Designing a nanobody against EutQ

A binder for this site on the ethanolamine utilization protein EutQ faces a mixed chemical problem. Aromatic rings and prolines lie among charged and polar side chains, across a surface of strands, loops and a little helix. Covering the rings displaces water favorably, but any polar group buried along the way needs a new partner.

Every structure here is computed, and the binding outcomes are estimated from those models rather than measured.

The target sequence: MTSTEKTPPRVARFADLSFAPRFAYPEMCEVTEVAGLADRSELAGGFARFRAAEIPWQVRYDELILVLEGQFSVETPEGVLSAGPRDTIWLPAGTPVTYRAEDALVFYSLQPASWASAEGEA

The starting nanobody: QVQLVESGGGLVQAGGTLKLSCAASGSSFTIINMAWYRQAPGKQRELVASIFENGYTKYADSVKGRFTISKDNAENTLYLRMNSLKPEDTAVYYCKANVLRGEDLYDYWGQGTQVTVSS

Predicted structure:
Amino acid sequence: MTSTEKTPPRVARFADLSFAPRFAYPEMCEVTEVAGLADRSELAGGFARFRAAEIPWQVRYDELILVLEGQFSVETPEGVLSAGPRDTIWLPAGTPVTYRAEDALVFYSLQPASWASAEGEA
Amino acid sequence: QVQLVESGGGLVQAGGTLKLSCAASGSSFTIINMAWYRQAPGKQRELVASIFENGYTKYADSVKGRFTISKDNAENTLYLRMNSLKPEDTAVYYCKANVLRGEDLYDYWGQGTQVTVSS
């Protein structure tokens, strides 16, 4: 058995997903990863739900965000990036951001999936 | 855990200058953002200035051009240089750190340092 094999192709049914708190802000952000490091994938993706959110972050990965519901804003040094349903936001690794939303659902995809291991913990 | 200790507050005449410091200590961690907040009696705590890991800075409109936030990564110390102080700047000033461990963010706050600006 090798530990490097990826999990098989599958469908993640949205109705079956369970969201869990993300960051130290559980009332503002919940996520459910649908594929990532546990699959031995190079990228990770999932859904994030934001409620009355104001979350500072510095992006540790290259990231695409697709807005599915509501309005989602990312404050950056280049200005505020505002997006609604079907809009996408590109955030390169290193970007200082503040995520802002009253009520939004997004899909995110990021690379590398192993970003947290690179922060000095294995 | 992370401990934040502020210093440098005091009493100063209007138009004067103060430099606040915040020393961060603790076990291994990554600081995403550090900030100065202030709270005057009977008022809500408000953001004064923040600095991100990469050095990008933000300031409240009321302090732009008068205050400068900076950090010294070698000493794990955050600074706020306050010039042209006004009586309206009187408040307790708090240091905040936004700390990454693994995939999680944590907020840490200092105990505060009093700044009093007399007219």
């Amino acid at each position: 058995m090798t530990s490097t094999e990826k999990t098989p192709p599958r469908v993640a049914r949205f109705a079956d997903l369970s969201f869990a708190p993300r960051f130290a802000y559980p009332e503002m952000c919940e996520v459910t990863e649908v594929a990532g490091l546990a699959d031995r994938s190079e990228l990770a993706g999932g859904f994030a739900r934001f409620r009355a959110a104001e979350i500072p972050w510095q992006v540790r990965y290259d990231e695409l965000i697709l807005v599915l519901e509501g309005q989602f804003s990312v404050e950056t040094p280049e200005g505020v990036l505002s997006a609604g349903p079907r809009d996408t936001i590109w955030l390169p690794a290193g970007t200082p951001v503040t995520y802002r939303a009253e009520d939004a659902l997004v899909f995110y995809s990021l690379q590398p999936a192993s970003w947290a291991s690179a922060e000095g913990e294995a | 855990q992370v401990q934040l200790v502020e210093s440098g507050g005091g009493l100063v005449q209007a138009g004067g200058t103060l430099k606040l410091s915040c020393a961060a200590s603790g076990s291994s961690f990554t600081i995403i953002n550090m900030a100065w907040y202030r709270q005057a009696p009977g008022k809500q705590r408000e953001l004064v200035a923040s600095i991100f890991e990469n050095g990008y800075t933000k300031y409240a409109d009321s302090v732009k051009g008068r205050f400068t936030i900076s950090k010294d990564n070698a000493e794990n110390t955050l600074y706020l240089r306050m010039n042209s102080l006004k009586p309206e700047d009187t408040a307790v000033y708090y240091c905040k750190a936004n700390v990454l461990r693994g995939e999680d963010l944590y907020d840490y706050w200092g105990q505060g340092t009093q700044v009093t600006v007399s007219s």

Numbering is sequential along each chain, not an antibody scheme. All mutations are in the nanobody, whose binding loops are CDR1, CDR2 and CDR3. Each variant is made from and compared with the current lead, initially the starting design.

1. Y56→H + G102→S. In CDR2, Y56 rests against target P77 and P96, while G102 in CDR3 only grazes target W115 and A116. The variant is predicted to bind far more weakly. It has no reliably modelled position on EutQ. Histidine may cover the prolines less well, or serine may restrict the loop, but the two effects cannot be separated.

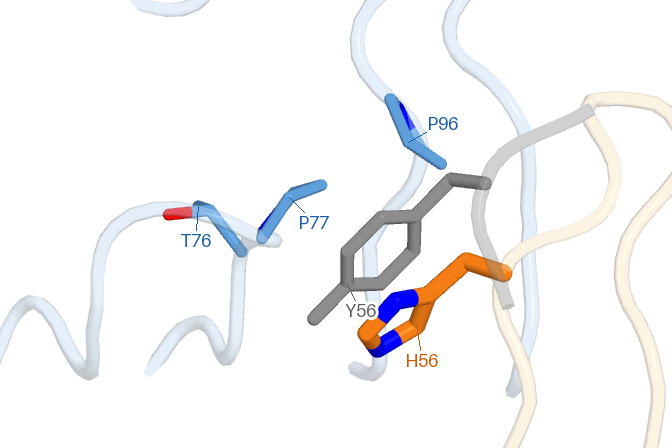
Y56→H beside target T76, P77 and P96, with the old side chain gray, the new one orange and target residues blue. In every panel, a dashed line is a polar contact in that particular model; the discussion ignores those that don't recur across predictions.

2. E53→G + D104→E. E53 in CDR2 forms a salt bridge with target R60 and a backbone hydrogen bond to target Q58; D104 in CDR3 has no lasting contact. Predicted affinity falls, and the binding geometry becomes uncertain. Removing the charge that pairs with R60 is a plausible cause, although D104→E may contribute.

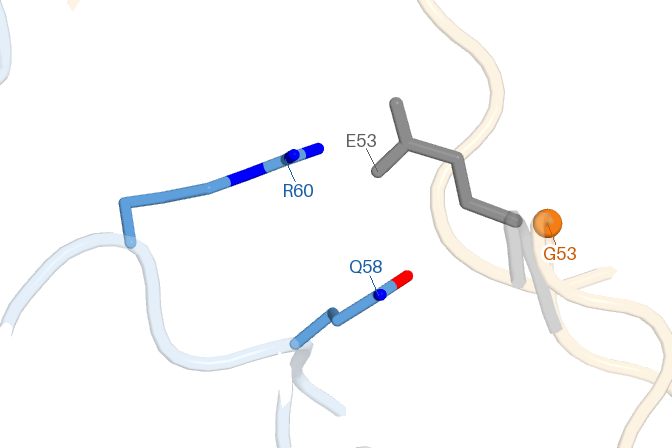
E53→G with target Q58 and R60.

3. E103→P + L105→M. Both sit in CDR3. E103 lies against the target's helical W115 and A116 and hydrogen bonds through its backbone to target R22, while L105 touches target F23, Y25 and W57. The modelled interface improves, and this variant becomes the current lead. P103 keeps the glutamate's contacts, and M105 adds target A24 to the leucine's. Nearby, binder K96 gains a hydrogen bond to Y25, and binder D107 reaches A24. Proline may steady the loop and flexible methionine may fit better among the rings, but neither can take the credit alone.

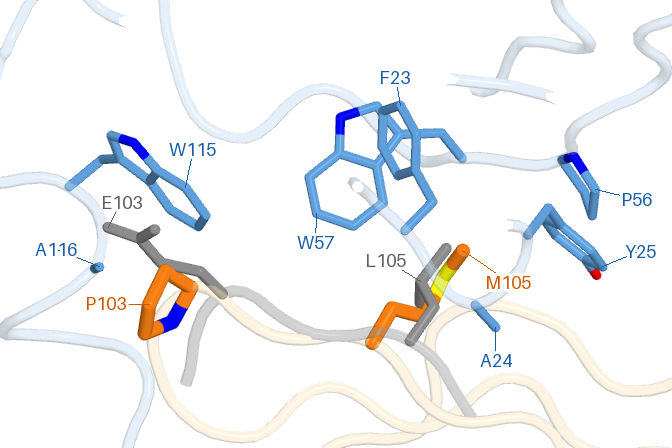
E103→P + L105→M among target residues including F23, A24, Y25, W57, W115 and A116.

4. N33→Y. This CDR1 asparagine touches P56 on a target strand. The variant is predicted to bind more tightly and takes over as the current lead, carrying P103 and M105 with it. Y33 meets the same proline, and aromatic faces often pack well against proline rings, which may explain the gain. The contacts alone do not show it: binder I32 actually loses its contact with target Q58, and binder D107 stops packing against target A24 and Y25.

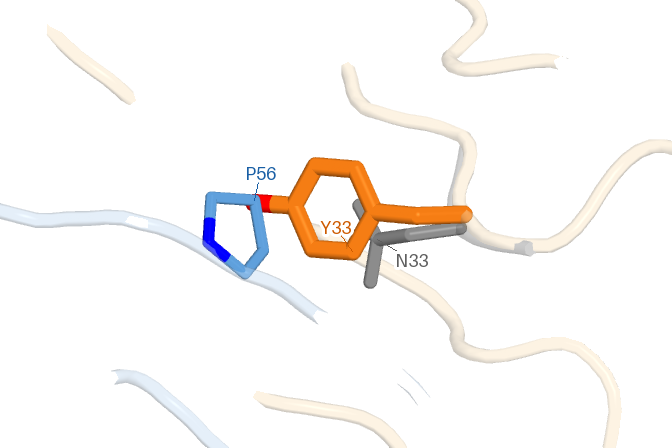
N33→Y next to target P56.

5. V99→T. V99 in CDR3 makes no consistent contact with EutQ. Predicted affinity is essentially unchanged, so the current lead keeps its valine. Threonine also stays off the target, probably explaining why its hydroxyl is tolerated. Binder T30 gains a hydrogen bond to the backbone of target G120 and M105 touches target A24, with no evident benefit.

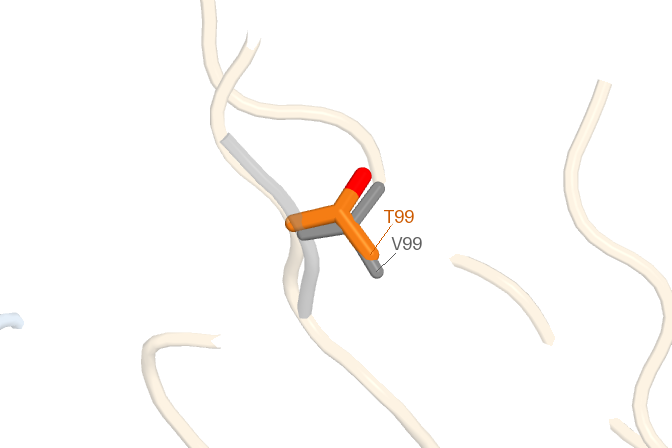
V99→T, with no target residue near enough to draw.

6. I32→L + L100→F. I32 in CDR1 leans on target W57, and L100 in CDR3 contacts target W57, R60 and E119. The pair comes out far behind in the prediction, with no dependable placement of the nanobody. Both replacements remain hydrophobic, suggesting that shape matters around W57, though either mutation could be responsible.

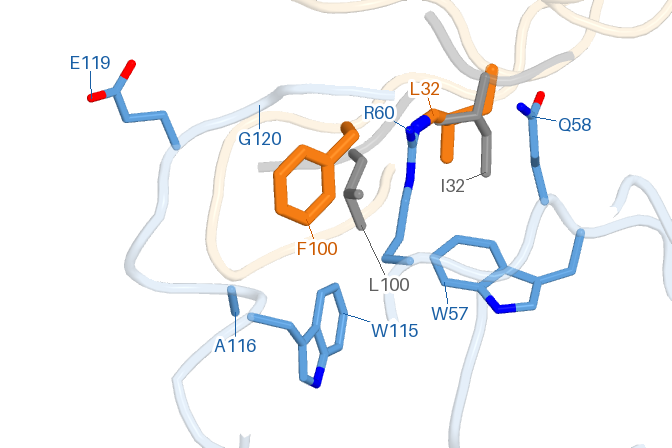
I32→L + L100→F with target residues including W57, Q58, R60 and E119.

7. I32→A + K58→Y. I32 touches target W57. K58 in CDR2 makes a salt bridge with target E75 and a hydrogen bond to target T98, but also sits near the positive charge of target R100. Predicted affinity falls sharply, and the model leaves the new contacts unresolved. Tyrosine would remove any repulsion from R100 at the cost of the salt bridge, while alanine offers W57 much less surface. Either loss could account for the result.

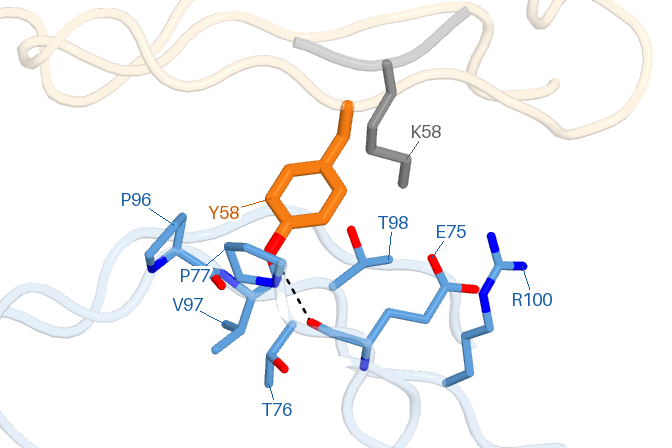
K58→Y with target residues including E75, T98 and R100.

8. S28→A + M105→K. S28 in CDR1 just brushes target G120 and E121, whereas M105 nestles among target F23, Y25 and W57. These mutations are expected to reduce affinity greatly. No trustworthy arrangement of the complex emerges. The cost of placing a charged lysine in a largely nonpolar patch is the likelier explanation, though it is not tested alone.

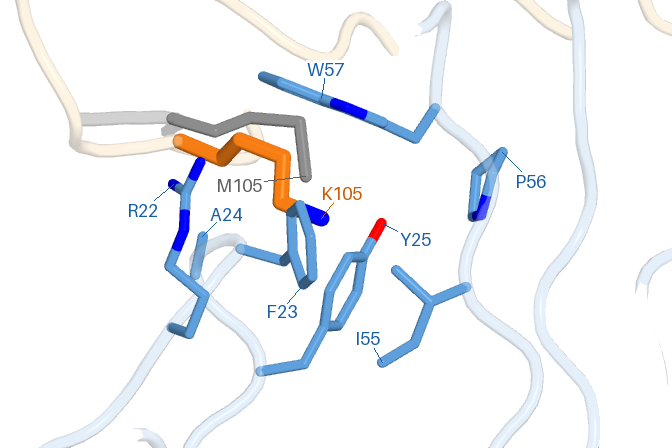
M105→K, with the variant overlaid on the earlier design's pose, near target F23, A24, Y25 and W57.

9. E53→I. The glutamate pairs with target R60, and its backbone bonds to target Q58. The modelled interface deteriorates severely. Isoleucine keeps the backbone bond and lies against Q58, but the salt bridge is gone. Binder L100 also loses R60, and binder G102 loses its backbone hydrogen bond with target E119. Together with variant 2, this suggests that position 53 needs its negative charge, for which extra packing is a poor substitute.

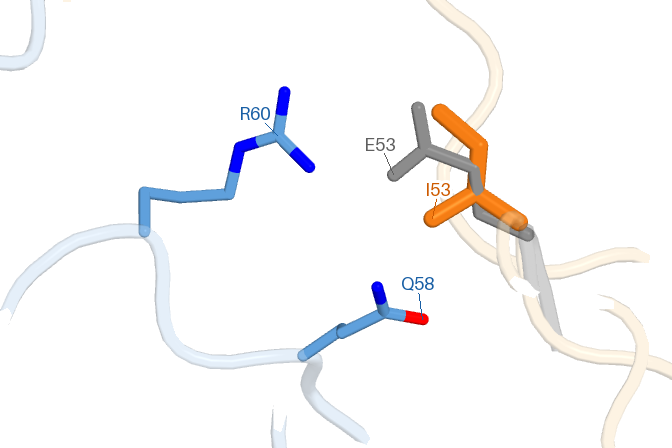
E53→I with target Q58 and R60.

10. I32→V + N98→W. I32 contacts target W57, and N98 in CDR3 hydrogen bonds to target Y25. Much weaker binding is predicted. V32 touches W57 and Q58, while W98 trades the hydrogen bond for contact with target F23, Y25 and W57. Meanwhile, binder M105 loses Y25, and binder P103 loses both R22 and W115. The bulky tryptophan may be crowding the rest of CDR3 out of position, although a role for valine cannot be excluded.

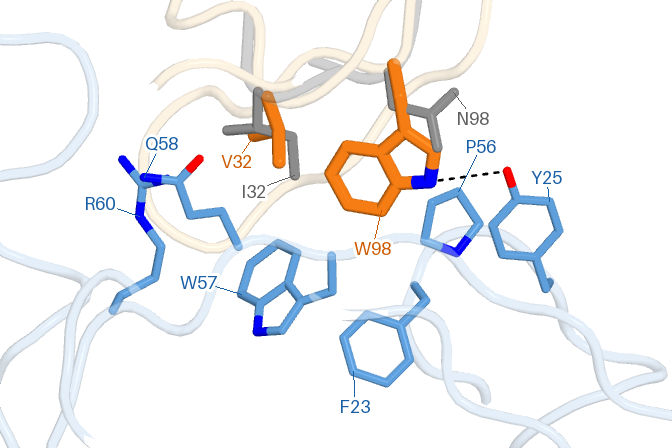
I32→V + N98→W with target F23, Y25, P56, W57, Q58 and R60.

11. Y33→L + N54→Y. Y33 covers target P56. N54 in CDR2 sits against target Q58 and P96, with a backbone hydrogen bond to Q58. Predicted affinity drops steeply. L33 still reaches P56, while Y54 touches target Q58 and G94 but gives up the hydrogen bond and P96. Binder I32 gains target Q58 and R60, and binder F52 loses target V97. Either the missing ring at 33 or the rearrangement around 54 could be at fault; this variant alone cannot tell them apart.

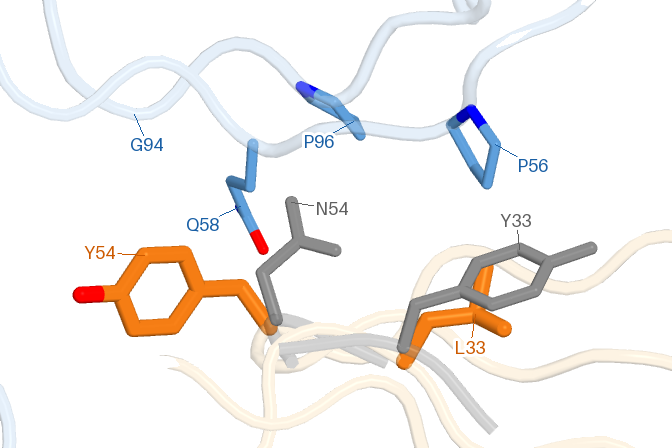
Y33→L + N54→Y with target P56, Q58, G94 and P96.

12. F52→L. This CDR2 phenylalanine spans the target strand residues P56, W57, P96 and V97. The variant lands far behind the current lead in the prediction. Leucine retains only P96. Binder E53 also loses its backbone bond to Q58, and P103 loses target W115. New contacts from binder T30 to G120 and from M105 to A24 do not compensate. The broad, flat ring appears to bridge this surface in a way that leucine cannot.

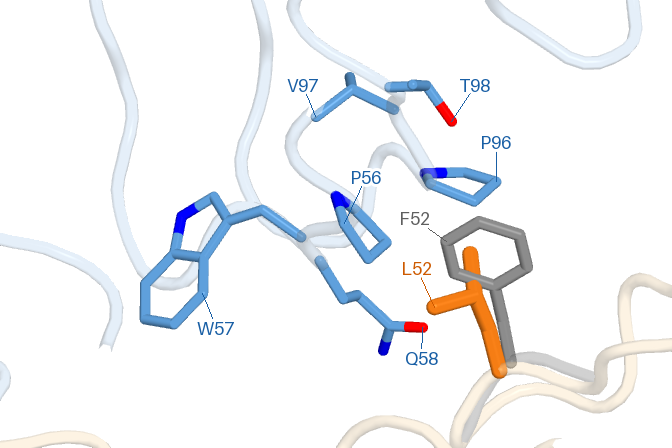
F52→L with target residues including P56, W57, P96 and V97.

13. Y56→D. The tyrosine lies across target P77 and P96. Replacing it is expected to reduce affinity substantially. Aspartate touches only P96, and the backbone bond between binder G102 and target E119 disappears. A short, charged side chain is probably a poor cover for nonpolar proline rings.

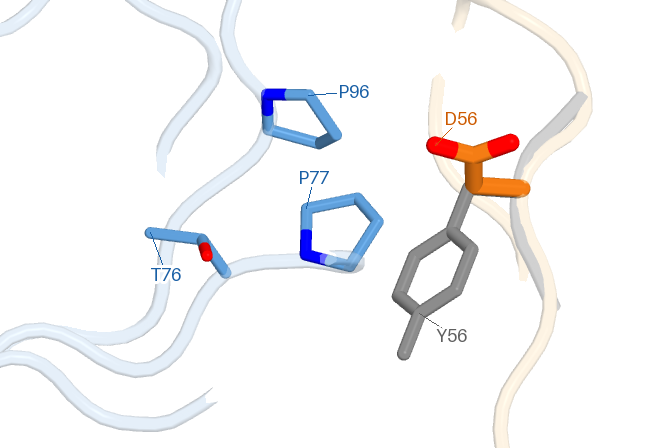
Y56→D beside target T76, P77 and P96.

14. I32→T + Y56→H. I32 rests on target W57, and Y56 on target P77 and P96. The combination is predicted to bind much more weakly. H56 still touches both prolines, but T32 leaves W57 and only skims target Q58 and R60. Lost hydrophobic contact at 32 is one plausible cause. Histidine also appears in variant 1, however, and may pack less effectively than tyrosine even with the same neighbors.

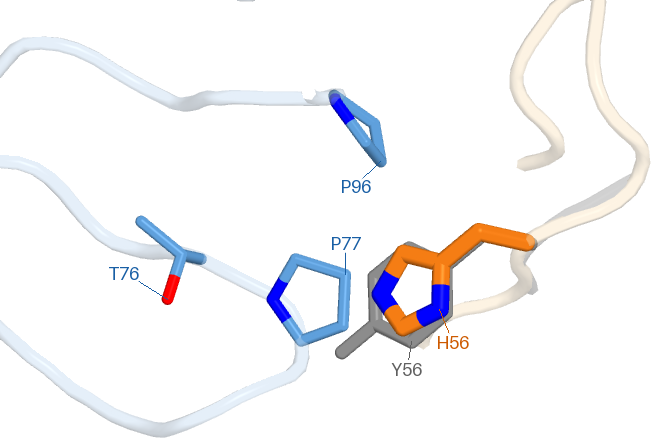
Y56→H beside target T76, P77 and P96.

15. N54→Y + P103→A. N54 contacts target Q58 and P96, and P103 contacts target W115 and A116; their backbones bond to target Q58 and R22, respectively. The variant comes out about level in the prediction, and the current lead stays. Y54 again touches Q58 and G94 without the hydrogen bond, while A103 keeps R22 and W115. Binder E53 adds packing against Q58, and binder D107 gains a hydrogen bond to target Y25. Tyrosine can evidently be accommodated at 54, which points toward Y33→L as the problem in variant 11, unless alanine is compensating here.

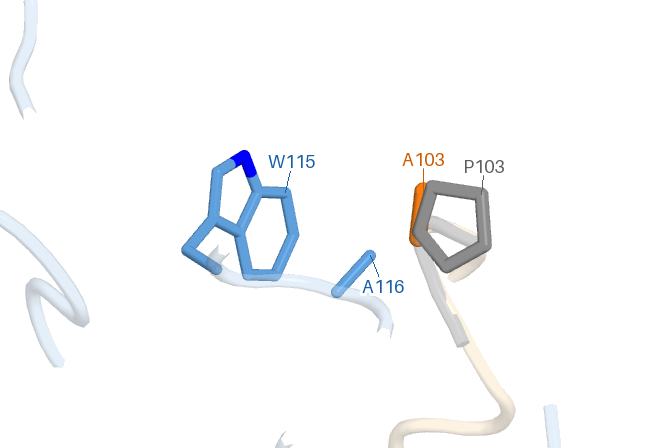
P103→A with target W115 and A116.

The best design overall is variant 4, carrying N33→Y + E103→P + L105→M. It is predicted to bind far more tightly than the starting nanobody, and its interface is modelled with confidence.

Its sequence: QVQLVESGGGLVQAGGTLKLSCAASGSSFTIIYMAWYRQAPGKQRELVASIFENGYTKYADSVKGRFTISKDNAENTLYLRMNSLKPEDTAVYYCKANVLRGPDMYDYWGQGTQVTVSS

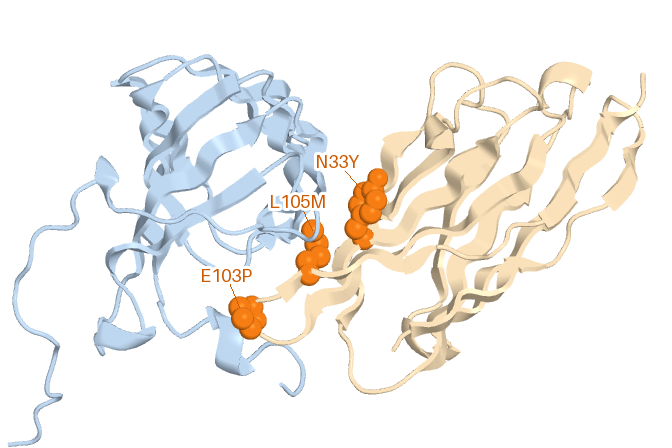
The final complex, with EutQ pale blue, the nanobody pale orange and the side chains that differ from the start as orange spheres.

On the target's strands and neighboring prolines, the predictions favor aromatic side chains: binder Y33 against P56, F52 across P56, W57, P96 and V97, and Y56 over P77 and P96. They also favor an acidic residue at binder position 53, opposite target R60. Each of these preferences is supported by a mutation made on its own.

The evidence elsewhere comes from paired mutations and is less certain. It favors keeping binder I32 and L100 against target W57, K58 opposite target E75, and a compact, polar N98 beside target Y25. Proline at binder position 103 and methionine at 105 do well together, the first against the target's helix and the second among its F23, Y25 and W57. Binder positions 54, 99 and 103 appear to allow some variation.

The changes to avoid, on these predictions, are removing the rings that cover the prolines, giving up salt bridges, putting charge into nonpolar patches and adding bulk where CDR3 already fits.